# A minibinder against a fimbrial protein

The starting design was a 71-residue minibinder that lay along a fimbrial protein from Gammaproteobacteria, pairing its strands with the target's.

Target: MYKNLSRILIGTALLTTGASALAATATTYGGNIHFVGRIVNAACAVSADSTDQTVNLGQYRTAKFAAAGDYSGKVPFTIKLEDCDTAVSTKASVAFNGAADKTDNTVLGVSNAGGGAAGVASGVGIEIRDHLDNVLIPNGASYSAPFTLADGKNILHFTARYKATAKAVTPGEADADATFTMQYQ

Starting design: QDPYAGLSARELAEALRRDGYPNVLTIAIRGAIYPDDEPGPNGETEDESTERFARENARQARSSDDDYDDQ

Structure prediction before any mutation:
Amino acid sequence: MYKNLSRILIGTALLTTGASALAATATTYGGNIHFVGRIVNAACAVSADSTDQTVNLGQYRTAKFAAAGDYSGKVPFTIKLEDCDTAVSTKASVAFNGAADKTDNTVLGVSNAGGGAAGVASGVGIEIRDHLDNVLIPNGASYSAPFTLADGKNILHFTARYKATAKAVTPGEADADATFTMQYQ
Amino acid sequence: QDPYAGLSARELAEALRRDGYPNVLTIAIRGAIYPDDEPGPNGETEDESTERFARENARQARSSDDDYDDQ
């Protein structure tokens, strides 16, 4: 990031070091330039219930995961939209962004993000799928199949589950965090 | 320097909210893997646990507003 400040010599009107530092760090995350443009043209607002939610997948024994590729049961979760205006857009899609598993980039890697005293499980990741059962790779660019919007309030349905990423799965906390972005069509 | 470098998704979301950015969208996914030789929490089988959390998540989605359209 320091390189951006030193290259502000191209500068111009607001291109002080302080201004560019704020713009560079804050505006690139959450796609504030692209996301602000999409929000201005966005058909919906994300419900407060969904802007920072926790989804509980439950607890599973290591025997559930006898081989790489084995799954736990699917657990549904939702993203709620409000104030949808189908005159603006009739479709919504969602992409998830988080740290992928080191061996299977189609699933979120589990980490010690919860900060508990117990160790972190190894050999599992978290797979997210959309309402058409498509895998949503957590790279911030793999959008769900479009959801058809109605005016007003909408509920978008997803599932998550554990997926074994190694032959041997070890016990522990199996938590992950992600961000998500909305795309309207 | 990027003040957000190296942050987890949750840490990043918290930092952005603290810095005044609206509409920071996050999800936390929680759970655990436990040894085969221990009883499950609440005495449940894994299928029962999965079904319970599926019901809890579905109830949460519905109980906040009954006029939402399902998609």
């Amino acid at each position: 990031m320091y390189k951006n400040l030193s290259r502000i010599l191209i500068g111009t009107a607001l291109l002080t070091t302080g201004a560019s530092a704020l713009a560079a760090t804050a505006t690139t995350y959450g796609g504030n330039i692209h996301f602000v443009g999409r929000i201005v043209n966005a058909a919906c607002a994300v419900s407060a219930d969904s802007t920072d939610q926790t989804v509980n997948l439950g607890q599973y024994r290591t025997a559930k995961f006898a081989a790489a590729g084995d799954y736990s049961g699917k657990v549904p979760f939702t993203i709620k939209l409000e104030d949808c205006d189908t005159a603006v857009s009739t479709k919504a899609s969602v992409a998830f962004n988080g740290a992928a598993d080191k061996t299977d980039n189609t699933v979120l890697g589990v980490s010690n993000a919860g900060g508990g005293a117990a160790g972190v499980a190894s050999g599992v990741g978290i797979e997210i799928r959309d309402h058409l059962d498509n895998v949503l790779i957590p790279n911030g660019a793999s959008y769900s199949a479009p959801f058809t919007l109605a005016d007003g309030k909408n509920i978008l349905h997803f599932t998550a589950r554990y997926k074994a990423t190694a032959k041997a799965v070890t016990p522990g906390e199996a938590d992950a965090d992600a961000t998500f972005t909305m795309q309207y069509q | 320097q990027d003040p957000y470098a190296g942050l987890s998704a949750r840490e990043l979301a918290e930092a952005l909210r603290r810095d005044g950015y609206p509409n920071v969208l996050t999800i936390a996914i929680r759970g655990a893997i436990y040894p085969d030789d221990e009883p499950g929490p609440n005495g449940e089988t894994e299928d029962e646990s999965t079904e319970r959390f599926a019901r809890e998540n579905a109830r949460q989605a519905r109980s906040s507003d009954d006029d939402y359209d399902d998609q």

Every structure and binding verdict here came from computation, not experiment.

The binder's first strand ran between two target strands, hydrogen bonding to both and packing L25, I27 and I29 against largely hydrophobic residues. Binder G31 led into a short second strand. The first helix touched target D177 and A178, while the second helix and tail stretched from target Y60 toward K153. Each variant was compared with the working design, the best one so far.

## The first strand and the helices

Modeling suggested that, with N23I just before the first strand and T26H within it, the binder retained its affinity. Position 23 lost a glancing contact with target I39. H26 kept threonine's hydrogen bonds, added one to target D177, and packed against target D52 and D177. The pair brought no net benefit and was set aside.

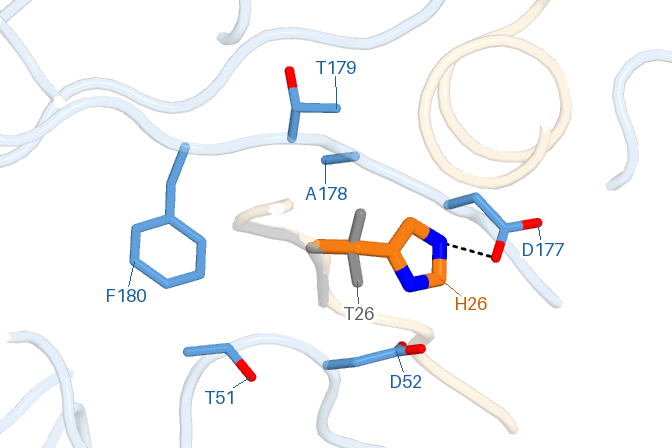
T26H near target D52 and D177, with the old side chain gray, the new one orange and target residues blue. Dashes in these pictures mark polar contacts in a single prediction; the text counts only contacts that most of the models share.

A9G and L16R, both in the first helix, likely made binding neither tighter nor looser. Glycine gave up alanine's packing against target D177 and A178, while position 16 traded one marginal contact for another. That packing seemed dispensable, and the starting design stayed.

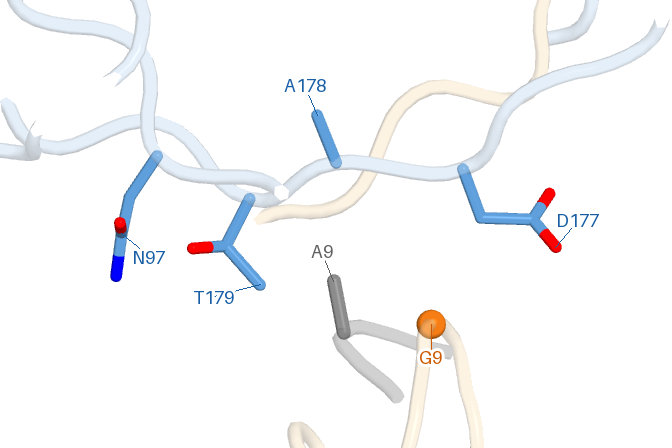
A9G beside target D177 and A178.

With F53A in the second helix, the binder was predicted to outbind the working design by a wide margin. Phenylalanine had rested on target N56 and G58; alanine met N56, L57 and V75. Removing the bulky ring probably let the helix settle against these nonpolar neighbors of N56. F53A was carried forward.

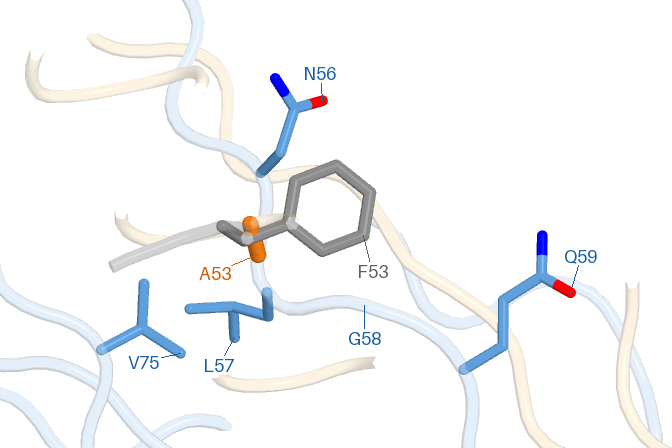
F53A among target N56, L57, G58 and V75.

Given L25A in the first strand, binding was expected to be unaltered. Alanine lost contact with target V46 but still touched T51 and F180 and kept the backbone bond to F180. Shifts elsewhere, including binder N23 meeting target M182, may have compensated. The working design kept leucine.

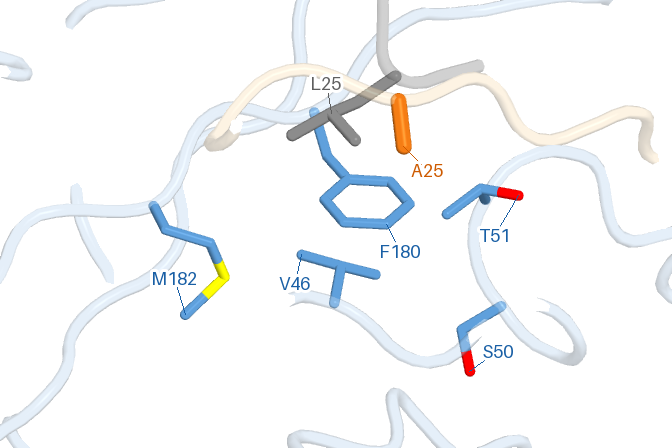
L25A near target V46, T51 and F180.

## The tail and the surface around target Q59

Upon Y68F in the tail, the complex was predicted to form as readily as before. Tyrosine had hydrogen bonded to target E82 and packed against K80, K153, N154 and I155. Phenylalanine, lacking the hydroxyl, held no lasting contact, so this patch apparently contributed little. The mutation was not kept.

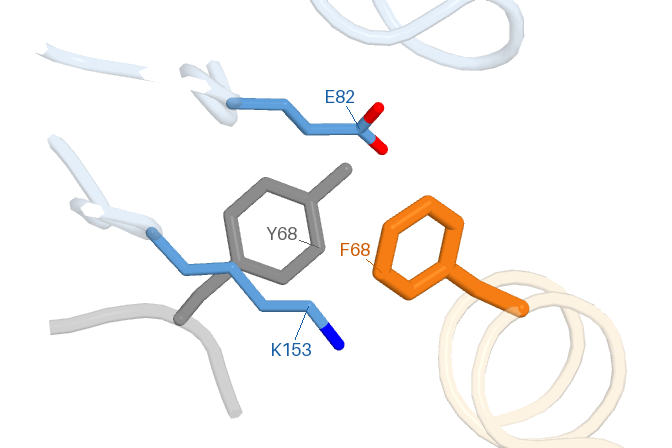
Y68F near target E82 and K153, with the old binder laid onto the new pose.

Modeling suggested that S49N, in the second helix, cost the binder affinity. Asparagine preserved serine's hydrogen bond to the backbone of target Q59 and added packing against G58 and Q59. These contacts did not explain the loss, though a larger side chain may have crowded the helix. Serine stayed.

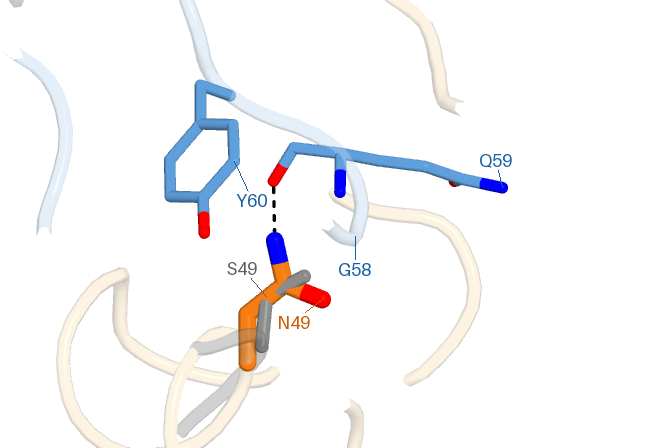
S49N beside target G58, Q59 and Y60.

A32F, in the second strand, likely left the binder about as tight as the working design. Backbone bonds to target G58 and Y60 persisted, while packing moved from Q59 to A118, G172 and E173. There seemed to be room for a ring but no reward for it, and alanine remained.

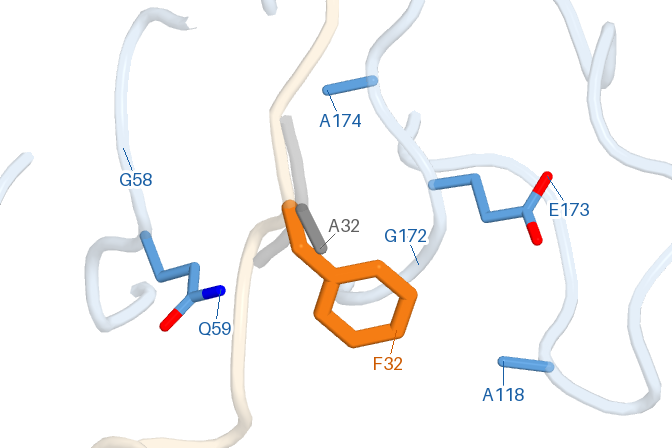
A32F near target Q59, A118, G172 and E173.

With G40L in the loop after the second strand, the modeled binder appeared to outbind the working design. Glycine had only grazed target R61, whereas leucine packed against Q59, Y60 and R61. Binder E46 also gained a salt bridge to R61, as binder E38 lost its backbone bond there. Covering this surface with a nonpolar side chain plausibly helped, and G40L joined F53A.

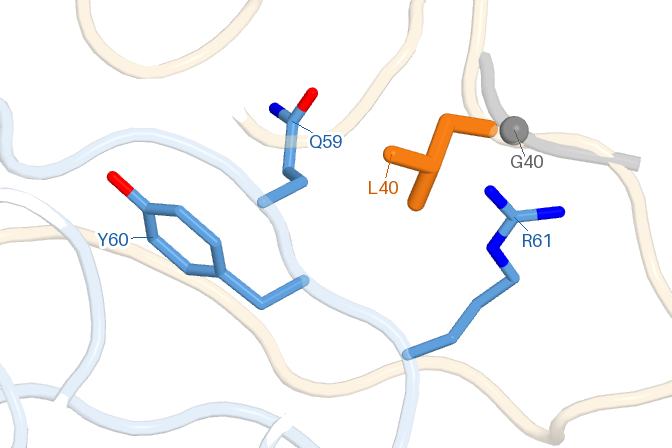
G40L beside target Q59, Y60 and R61.

## The target's last strand and the binder's ends

Given A9L in the first helix and T26H in the first strand, binding was expected to improve. Position 9 shifted from target D177 and A178 to A178 and T179. H26 again engaged target D52 and D177, though it lost the backbone bond to Q53. Binder N23 also gained a backbone bond to target M182, extending the strand pairing. Neither mutation was tested alone, so neither could take sole credit. Both were carried forward.

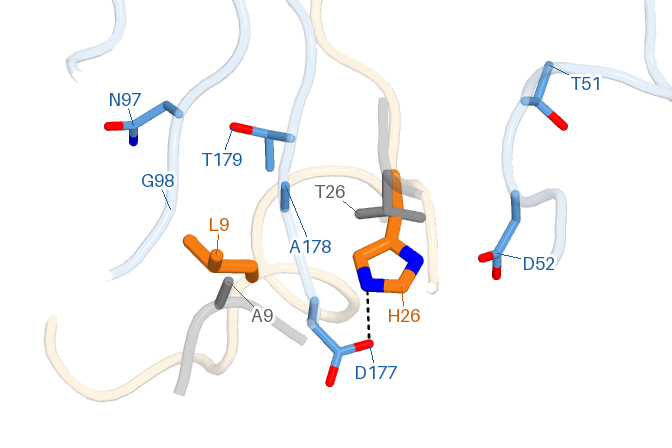
T26H and A9L near target D52, D177, A178 and T179.

Upon D70Y in the tail, the complex was predicted to form less readily. Aspartate had hydrogen bonded to target H157, while tyrosine found no stable partner. The distant bond between binder N23 and target M182 also disappeared, so the cost may not have been purely local. Aspartate stayed.

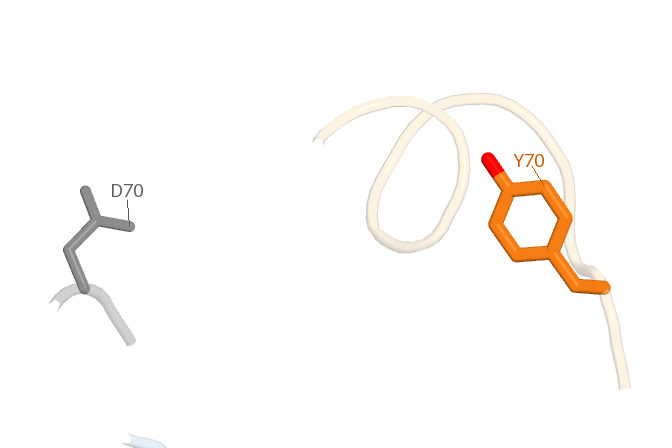
D70Y, with the old binder laid onto the new pose and no target residue close enough to draw.

Modeling suggested that affinity held steady with L9P in the first helix and A32F in the second strand. Proline touched target D177 and A178 instead of A178 and T179, and F32 again reached target G172 and E173. Since A32F alone had been neutral, leucine was probably not essential at position 9. Neither mutation was kept.

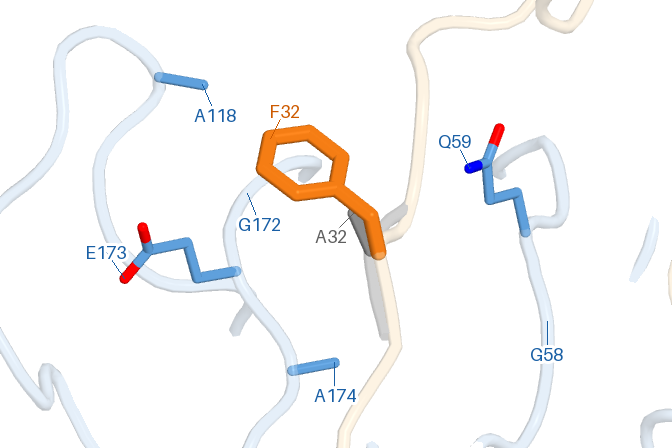
A32F beside target G172 and E173.

## The center of the interface

R30A and G31L, where the first strand ended, likely made a far looser binder. R30 had formed a salt bridge with target D177 and backbone bonds with V55 and L57. The backbone of binder G31 had bonded to target Y162, A174 and D175. The variant could not be placed reliably on the target and was dropped; this pair alone could not show which mutation was responsible.

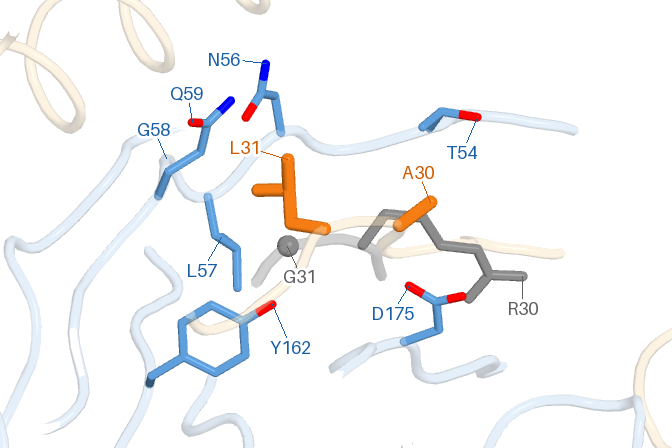
R30A and G31L near target L57, Y162 and D175.

With G31N alone, the binder was predicted to fall far short of the working design. Again no trustworthy bound structure emerged, even with R30 intact. Both variants bearing a side chain at position 31, polar or nonpolar, had fared badly, suggesting that the close approach to target Y162 and D175 required glycine's small size or backbone freedom. Glycine stayed.

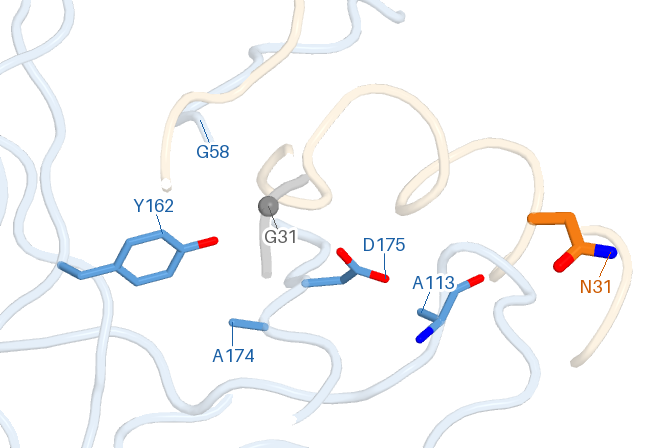
G31N near target Y162, A174 and D175, with the variant laid onto the earlier design's pose.

Given A28K in the first strand, binding was expected to be unchanged. Lysine kept the backbone bonds to target Q53 and V55, packed against T54 and D175, and formed a salt bridge with D177. Binder R30 lost its own bridge to D177, so one positive charge seemingly just replaced another. The mutation was set aside.

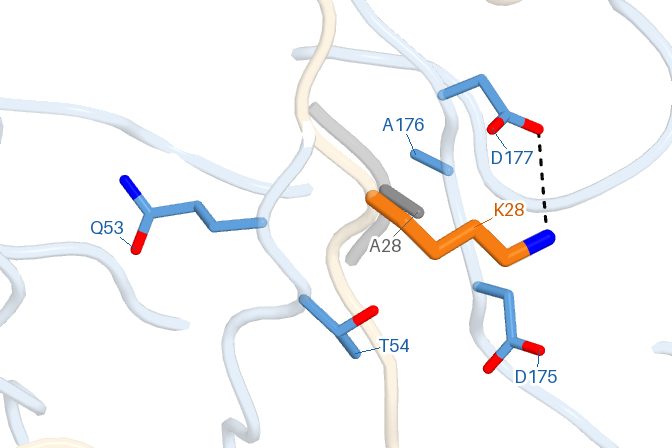
A28K near target T54, D175 and D177.

Upon A53N in the second helix, the complex was predicted to form less readily. Asparagine still touched target N56 and V75 but lost L57, and binder N57 lost contacts with target V55 and N56. Like phenylalanine, it was probably too large to let the helix sit closely, and alanine remained.

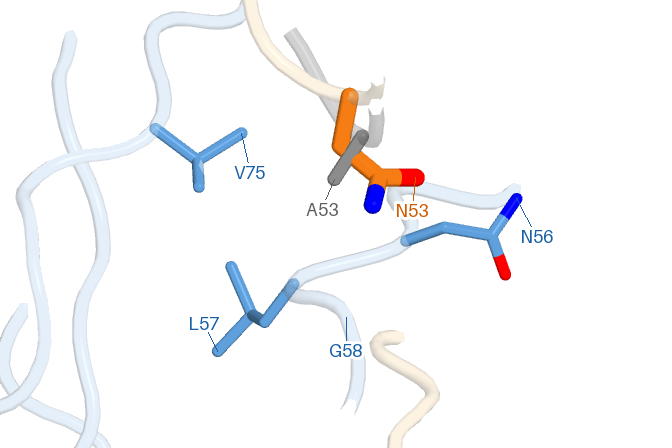
A53N among target N56, L57 and V75.

## The whole interface

The best design overall carried A9L, T26H, G40L and F53A. It was predicted to bind far better than the start, with a confidently modeled interface.

Final design: QDPYAGLSLRELAEALRRDGYPNVLHIAIRGAIYPDDEPLPNGETEDESTERAARENARQARSSDDDYDDQ

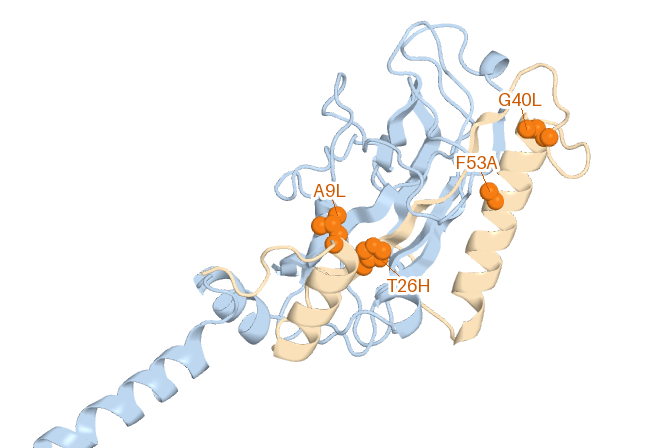
The final complex, with the target pale blue, the binder pale orange and side chains that differ from the start as orange spheres.

The predictions favored a binder that paired its backbone with the target's strands, with hydrophobic I27, I29 and I33 packed against the target, although those three were never varied. They favored glycine at binder position 31, small residues on the second helix (alanine at 53, serine at 49), and leucine at 40 to cover target Q59 through R61. Leucine at 9 and histidine at 26 helped as a pair, and aspartate was preferred to tyrosine at 70.

Binder positions 25, 28, 32 and 68 tolerated the mutations tried, so more contacts did not necessarily mean better predicted binding. The predictions argued against enlarging the small residues at 49 and 53 and, above all, against replacing glycine at 31.